# A nanobody against a bacterial cupin domain

The nanobody in this study covered a stretch of β-strands, with a neighbouring helix and loops, on a bacterial cupin domain-containing protein. This surface mixed hydrophobic side chains with acidic ones.

Target sequence: MPEPHAHATRWTLDATLASLPLPATAKWPDGVFDIEVFARSGTSLELFAPRGEDRQTPHAQDEFYIVVAGEAELHVREADGSMRVLPARPGDALFVAAGVEHRFHAISGDFAAWVVFFPRESA

Starting binder: QVQLQESGGGLVQPGGSLRLSCAASGTSFFLGSMGWYRQAPGKERELVASITGHVGDYYAESVEGRFTISRDNVKNTLYLQMNSLKPEDTAMYYCRDFFHGSWGQGTQVTVSS

In silico complex, binder last:
């Protein structure tokens, strides 16, 4: 059984960026600019630092993006089918509900955001 | 410092199944993005499966449909379920924690009659 020292820990932006990209795949031929540092009981923390095109598809969980570097535009599909554009700048927090189509566009070369995924609210 | 220990390898007949485990220690919570690699005799180490967060799991073409990667966050353990094993799956299997860059010592899988 692992020794649990799980009362506090710290992930720095610099160390986490240095682990990117993860190995390339067919969908992400230039490497994967997304790393999960924590996952527990349906909640996860990732650093998302897309370079070039963001090809993500809707997720089953609610999510926060906390922008920590660079800039981008978050394009979000509204319920009526229209696209809404949310600026993403350092210090911003962005919420996207489970199942909502969204992608970052106009991504600066240094863009990075922490992403927290968590279970959607029970009906 | 993350320490990784693989287990679950062994000798199995073609068409058989094995489940590999990778127990992690020295971490506060849960290991994030991780992968399984393998190295057959005379070949280079290759990535066979990985968990890369919400971009989805990856599988090499040679194992897709037969292998399944998963995690148990309570036990801090990564798994590789290997079904329909073939002789070409014979290799030393290693787990890797991408954030820390750590490797396990490996567990041998041998598929032969």
């Amino acid at each position: 059984m692992p020794e649990p020292h799980a009362h506090a820990t710290r992930w720095t932006l610099d160390a986490t960026l240095a682990s990117l990209p993860l190995p390339a795949t067919a969908k992400w031929p230039d490497g994967v600019f997304d790393i999960e540092v924590f996952a527990r009981s349906g909640t996860s923390l990732e650093l998302f630092a897309p370079r070039g095109e963001d090809r993500q598809t809707p997720h089953a969980q609610d999510e926060f993006y906390i922008v920590v570097a660079g800039e981008a535009e978050l394009h979000v599909r509204e319920a009526d089918g229209s696209m809404r554009v949310l600026p993403a700048r350092p210090g911003d927090a962005l919420f996207v509900a489970a199942g909502v189509e969204h992608r970052f566009h106009a991504i600066s070369g240094d863009f990075a955001a922490w992403v927290v995924f968590f279970p959607r609210e029970s009906a | 410092q993350v320490q990784l220990q693989e287990s679950g390898g062994g000798l199995v007949q073609p068409g058989g199944s094995l489940r590999l485990s990778c127990a992690a220690s020295g971490t506060s919570f849960f290991l994030g993005s991780m992968g399984w690699y393998r190295q057959a005799p005379g070949k280079e180490r290759e990535l066979v499966a990985s968990i890369t967060g919400h971009v989805g799991d990856y599988y090499a073409e040679s194992v897709e449909g037969r292998f399944t990667i998963s995690r148990d966050n309570v036990k801090n353990t990564l798994y590789l379920q290997m079904n329909s094993l073939k002789p070409e799956d014979t290799a030393m299997y290693y787990c890797r924690d991408f954030f820390h860059g750590s490797w396990g010592q490996g567990t041998q899988v041998t598929v032969s009659s």

All structures and outcomes here were computed, so the verdicts reflect predictions and not measured affinities. Numbering runs sequentially along each chain, without an antibody scheme. Each candidate was made by mutating the current lead, the best binder design up to that point.

## 1. H54Y

Binder His54, in CDR2, hydrogen-bonded to target Glu46 and Gln61 and rested against Phe117. Judged against the starting design, H54Y conferred no clear change in predicted binding and was not kept. Tyrosine retained the backbone bond to Glu46 and added packing on target Asp34, Phe48, Gln56 and His59, perhaps offsetting the lost side-chain bonds.

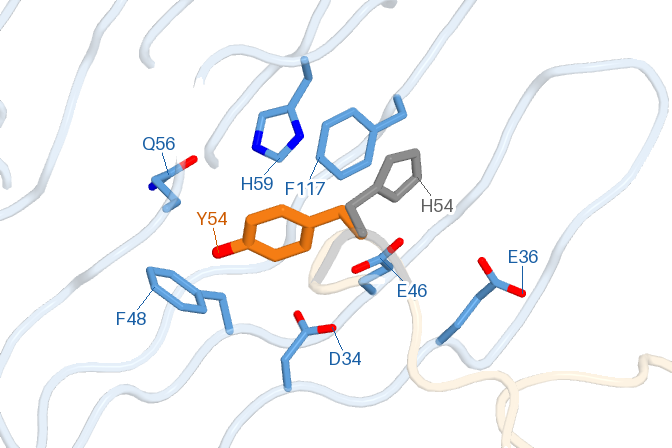
H54Y, with the old side chain gray, the new one orange, and target residues including Glu46, His59 and Phe117 blue. The close-ups each come from a single predicted structure, whose polar contacts are dashed; the text goes by what most predictions agree on, which may be fewer bonds.

## 2. S33R

Binder Ser33, in CDR1, hydrogen-bonded to the backbone of target Glu36 through both its backbone and its hydroxyl. When introduced, S33R severely impaired predicted binding. No reliable pose emerged, suggesting that arginine could not fit where the two backbones met.

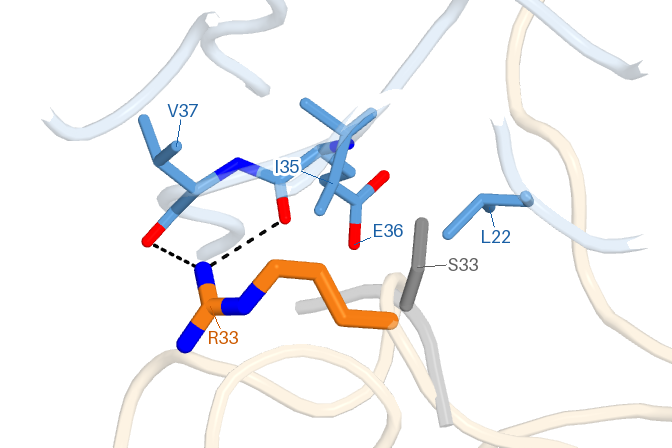
S33R beside target Leu22, Ile35, Glu36 and Val37.

## 3. Y58E

Binder Tyr58, in CDR2, lay against target Thr25. Following Y58E, the target was predicted to be bound about as well as before, and the lead stood. Glutamate kept that packing and added a hydrogen bond to Thr25, while binder Phe99 lost target Ala15. The ring at position 58 seemed dispensable.

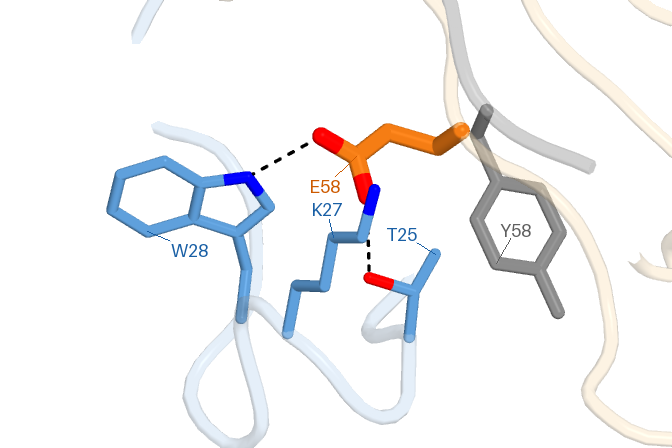
Y58E near target Thr25, Lys27 and Trp28.

## 4. S28G/F99L

Binder Ser28, in CDR1, grazed target Ala6 and Ala8, while Phe99, in CDR3, covered target Trp11, Ala15, Thr16, Ile35 and Val37. Against the current lead, the pair conferred improved predicted binding and was carried forward.

The Gly28 backbone hydrogen-bonded to target Thr9, and Leu99 retained Thr16, Ile35 and Val37. Binder Phe30 and Ser33 gained packing on target Ala6 and Ile35, respectively. Glycine's flexibility may have let CDR1 settle while leucine still suited the hydrophobic patch, but neither mutation was tested alone.

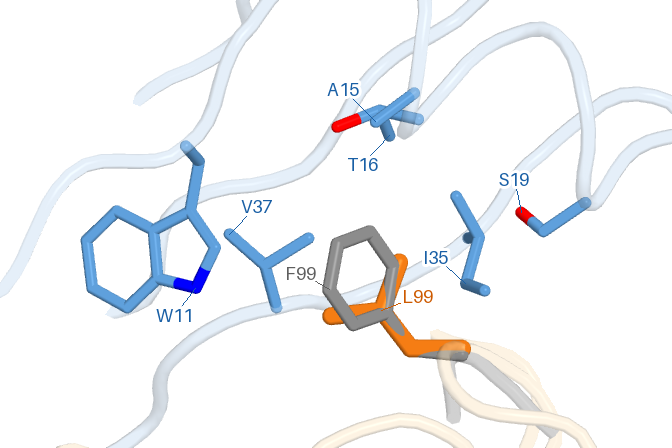
F99L among target Trp11, Thr16, Ile35 and Val37.

## 5. L31I/S33R/G53A

Binder Ser33 held target Ile35 and Glu36. Leu31 brushed target Glu36, Phe38 and Ala39, and Gly53 skirted the acidic Asp34, Glu36 and Glu46. Together, the mutations greatly impaired modelled binding. No dependable complex formed, and S33R, given its earlier effect alone, was probably sufficient cause.

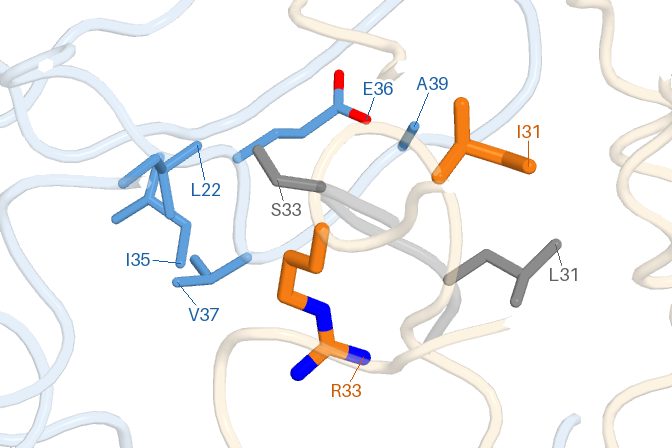
S33R and L31I with target Ile35, Glu36 and Ala39.

## 6. S33K/G53N

Binder Ser33 paired with target Glu36, which Gly53 only just reached. Following S33K/G53N, the target was expected to be bound far worse than by the current lead. The binder could not be placed with confidence. Lysine plausibly crowded the strand, although asparagine may have contributed.

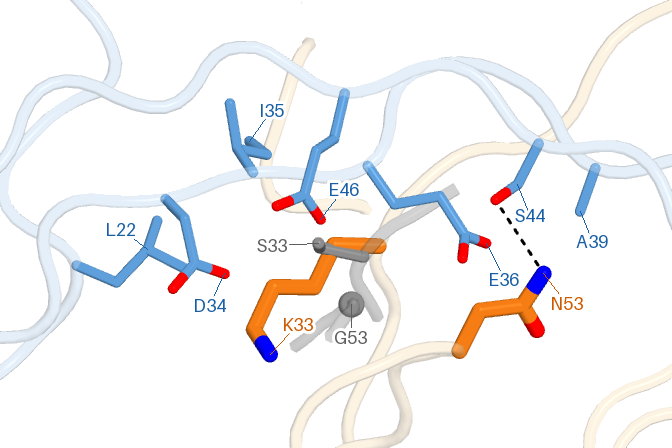
S33K and G53N near target Asp34, Glu36 and Glu46.

## 7. S33T/Y58F/L99I

Binder Ser33 contacted target Ile35 and Glu36, Tyr58 met Thr25, and Leu99 covered Thr16, Ile35 and Val37. Compared with the current lead, these mutations conferred diminished predicted binding. Thr33 and Phe58 preserved their contacts, but Ile99 lost Thr16 and binder Asn73 stopped packing against target Ala39. Branching near the backbone at 33 or 99 may have fitted less well.

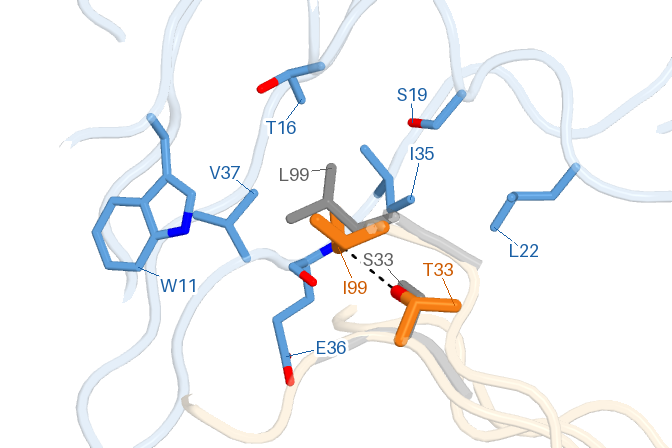
L99I and S33T with target Thr16, Ile35, Glu36 and Val37.

## 8. F30L/G53S/V55P

Binder Phe30 nestled among target Ala6, Thr9, Trp11, Phe38 and Arg40. Gly53 bordered the acidic patch, and Val55 met target Trp28, Val32 and Asp34. In this binder, the trio impaired computed binding.

Ser53 hydrogen-bonded to target Glu36, but Leu30 kept only Phe38, Pro55 had no lasting contact, and binder positions 33, 52 and 73 lost packing. These losses likely outweighed the new bonds.

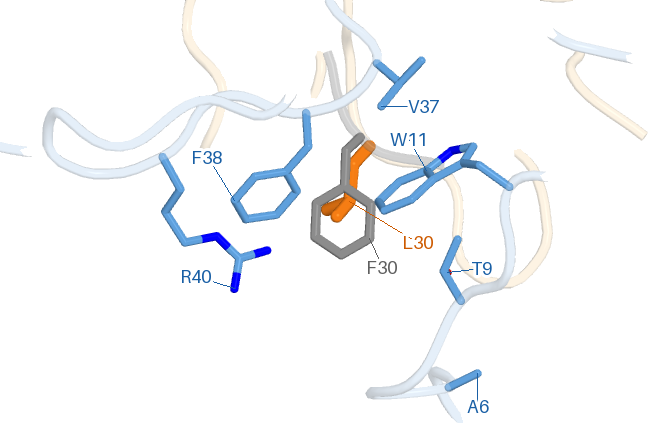
F30L beside target Thr9, Trp11, Phe38 and Arg40.

## 9. G101K

Binder Gly101, in CDR3, had no persistent partner. Following G101K, the target was predicted to be bound about equally well, so glycine stayed. Lysine reached the backbone of target Ala18, but an exposed hydrogen bond competes with water and may have added little.

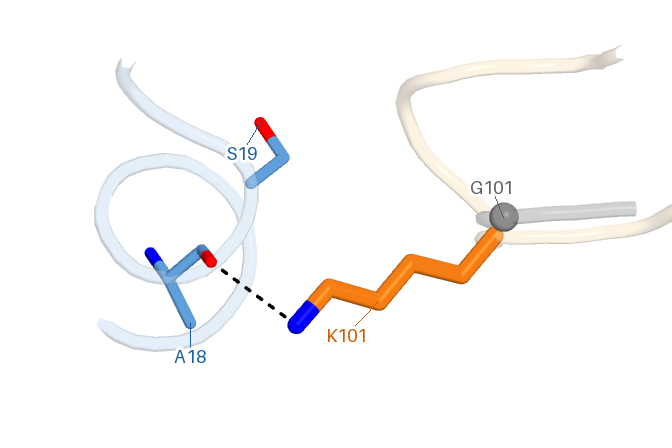
G101K near target Ala18 and Ser19.

## 10. T52L

Binder Thr52, in CDR2, leaned on target Leu22. Judged against the current lead, T52L conferred improved predicted binding and was adopted. Leucine only skimmed target Leu22, Val32 and Asp34, and binder Ser33 lost its packing on Ile35, so the contacts did not explain the gain.

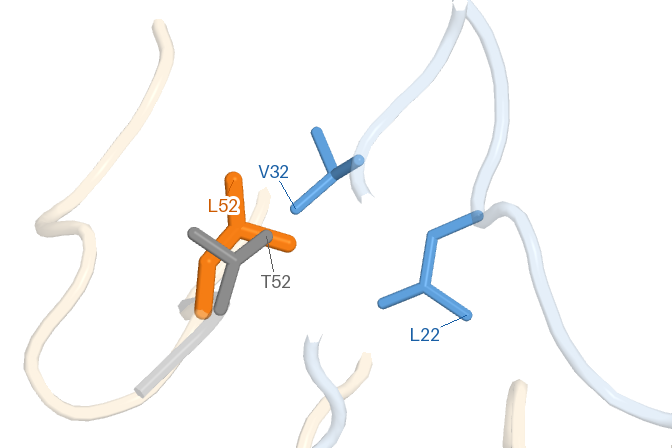
T52L with target Leu22 and Val32.

## 11. F98Y/G101K

Binder Phe98, in CDR3, sat on target Leu22 and Pro23, whereas Gly101 had no regular contact. When introduced, the pair had little effect on modelled binding and was dropped. Tyr98 kept both contacts, suggesting that either ring served, and Lys101 merely grazed target Ala18 and Ser19.

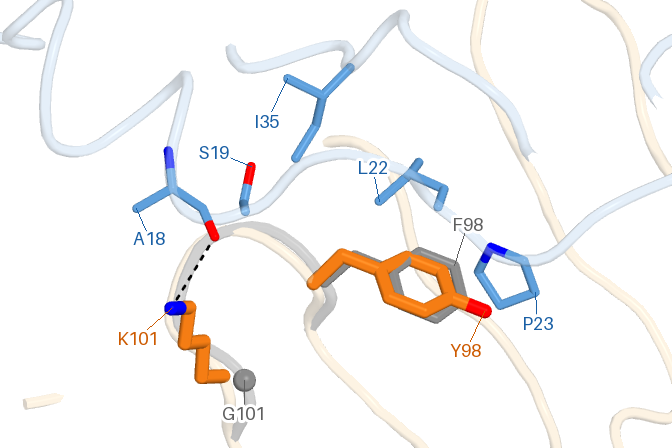
F98Y and G101K beside target Ala18, Ser19, Leu22 and Pro23.

## 12. F29Y/H100S

Neither binder Phe29 nor His100 consistently touched the target in the current lead. Following F29Y/H100S, the target was expected to be bound much as before, and the lead was unchanged. Tyr29 brushed target His5 and Ser100 remained free, so both probably lay at the margin of the interface.

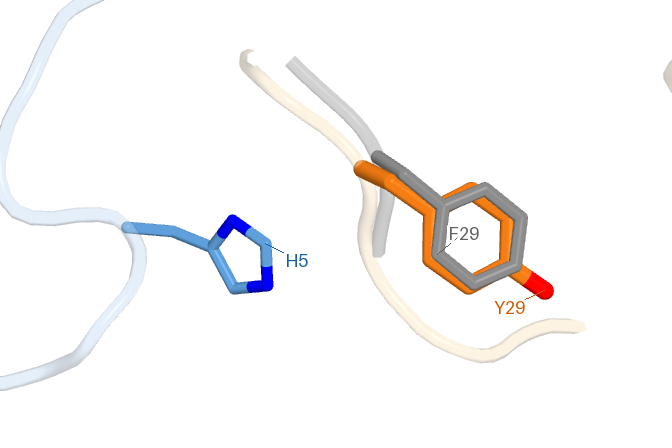
F29Y near target His5.

## 13. F98A

The ring of binder Phe98 covered target Leu22 and Pro23. Relative to the current lead, F98A conferred sharply diminished predicted binding. Alanine scarcely reached target Ser19, Leu22 and Ile35. A methyl group apparently could not replace the ring against this hydrophobic loop.

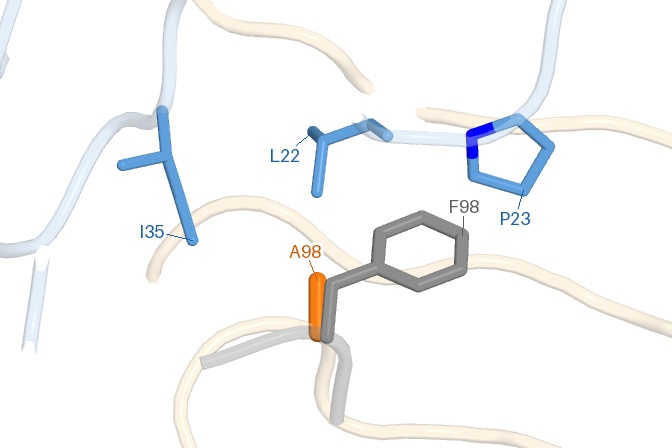
F98A with target Leu22, Pro23 and Ile35.

## 14. S33N/V55Y/L99N

Binder Ser33 paired with target Glu36, Val55 touched Trp28, Val32 and Asp34, and Leu99 covered Thr16, Ile35 and Val37. Introduced together, the mutations strongly impaired predicted binding.

The pose shifted. All three new residues made hydrogen bonds, but Asn99 lost Thr16 and Val37, binder Phe30 left target Thr9 and Trp11, and binder His54 lost its backbone bond to Glu46. Crowding at 33 and polarity at 99 were both plausible causes.

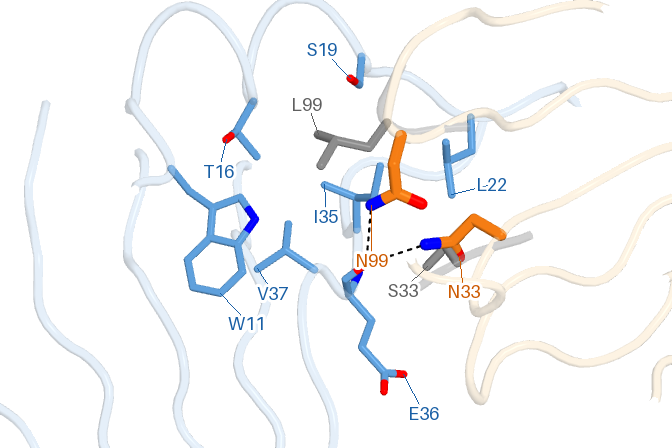
L99N and S33N among target Ser19, Leu22, Ile35 and Glu36.

## 15. S33N/Y58F/R96G

Binder Ser33 bonded to target Glu36, Tyr58 met Thr25, and Arg96, in CDR3, lightly touched Pro23. Following these mutations, the target was predicted to be bound far worse. No credible pose was found. Suspicion fell on the larger residue at 33, though it was not isolated.

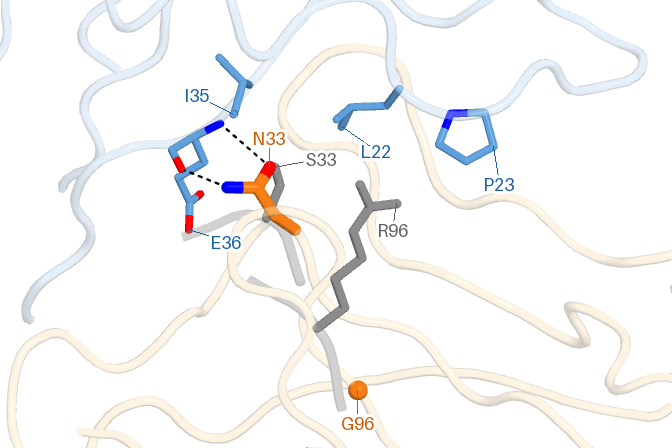
S33N and R96G near target Leu22, Pro23 and Glu36.

## 16. R96Y

Binder Arg96 made only glancing contact with target Pro23. Against the current lead, R96Y conferred no appreciable change in computed binding and was not retained. Tyrosine found no stable partner, suggesting that neither side chain contributed much.

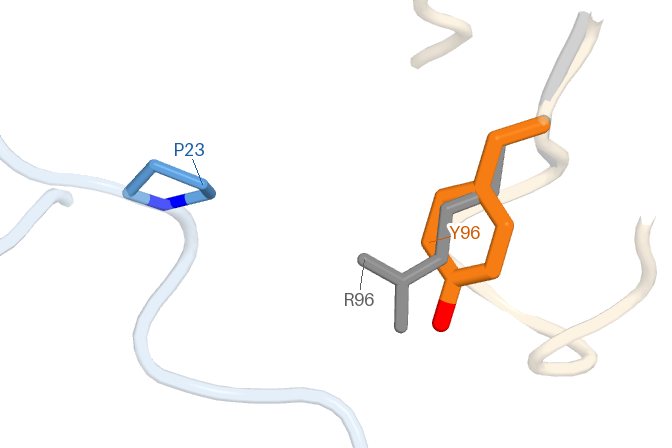
R96Y beside target Pro23.

## 17. S33N/F98I

Binder Ser33 held target Glu36, and Phe98 rested on Leu22 and Pro23. In this binder, the pair drastically impaired predicted binding. The pose was unresolved, possibly because asparagine disturbed the backbone pairing, isoleucine could not replace the ring, or both.

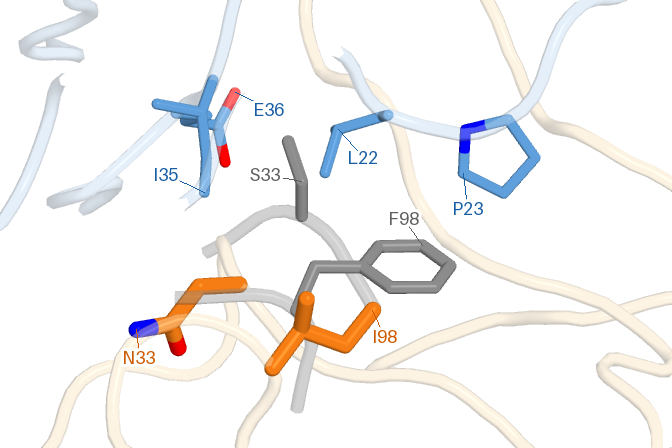
S33N and F98I with target Leu22, Pro23, Ile35 and Glu36.

## 18. F29Y/Y58N/F98Y

Binder Phe29 lacked a steady partner, Tyr58 touched target Thr25, and Phe98 covered Leu22 and Pro23. Following these mutations, the target was predicted to be bound better, and the candidate became the current lead.

Asn58 and Tyr98 kept the same partners, Tyr29 grazed target His7, and binder Phe30 gained packing on His7. That packing may have helped, but no single mutation could be credited.

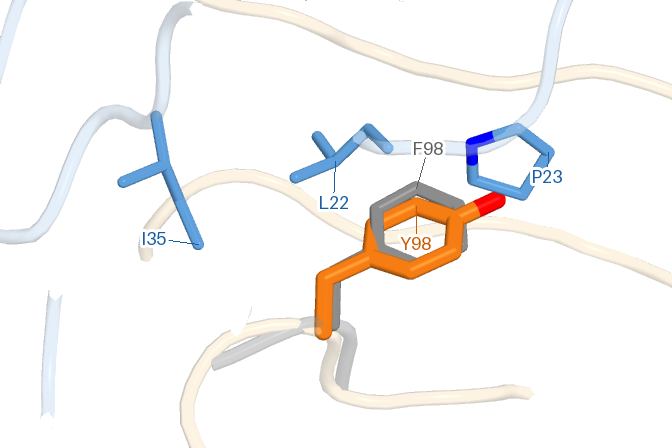
F98Y against target Leu22, Pro23 and Ile35.

## 19. G28S/H54L/L99I

Binder Gly28 bonded to target Thr9, His54 bonded to Glu46 and Gln61, and Leu99 covered Thr16, Ile35 and Val37. Judged against the current lead, the trio conferred greatly diminished predicted binding.

Ser28 lost Thr9, and Ile99 again lost Thr16. Leu54 packed more widely, reaching target Phe48, Tyr65 and Val115, but lacked histidine's side-chain bonds. Together these losses probably outweighed the added packing and new backbone bonds.

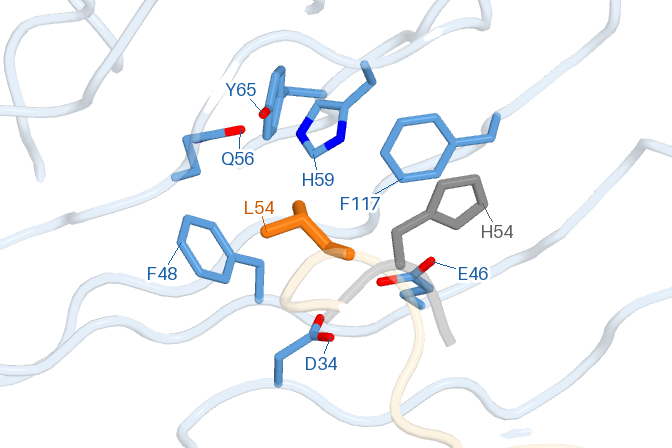
H54L among target Glu46, Phe48, His59, Tyr65 and Phe117.

## The final design and what the target wants

Candidate 18 was the best overall. It carried S28G/F29Y/T52L/Y58N/F98Y/F99L, had a confidently modelled interface, and was predicted to bind far better than the start.

Final binder: QVQLQESGGGLVQPGGSLRLSCAASGTGYFLGSMGWYRQAPGKERELVASILGHVGDNYAESVEGRFTISRDNVKNTLYLQMNSLKPEDTAMYYCRDYLHGSWGQGTQVTVSS

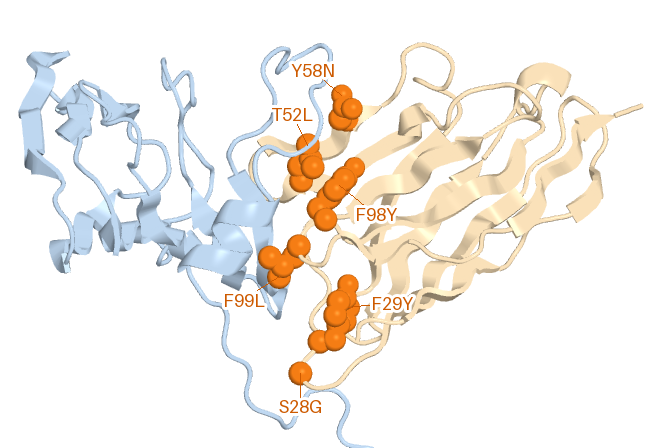
The final complex, with the target pale blue, the binder pale orange, and side chains that differ from the start as orange spheres.

The predictions favored a small serine at binder position 33, paired with the backbone of target Glu36. They also favored an aromatic ring at 98 over target Leu22 and Pro23, and leucine at 52. Leucine at 99, on target Thr16, Ile35 and Val37, was favored jointly with glycine at 28, which bonded to target Thr9.

Binder Phe30 and Val55 supplied further hydrophobic packing, and histidine or tyrosine served at 54 beside target Glu46. Framework Arg71 formed a salt bridge with target Glu36, and Asn73 bonded to target Ala39, though neither was varied. Binder positions 29, 58, 96, 100 and 101 tolerated change.

Above all, the predictions argued against enlarging position 33 or removing the ring at 98. Isoleucine or asparagine at 99 also looked unfavorable, though both were tried only in combinations. Extra hydrogen bonds did not by themselves improve predicted binding.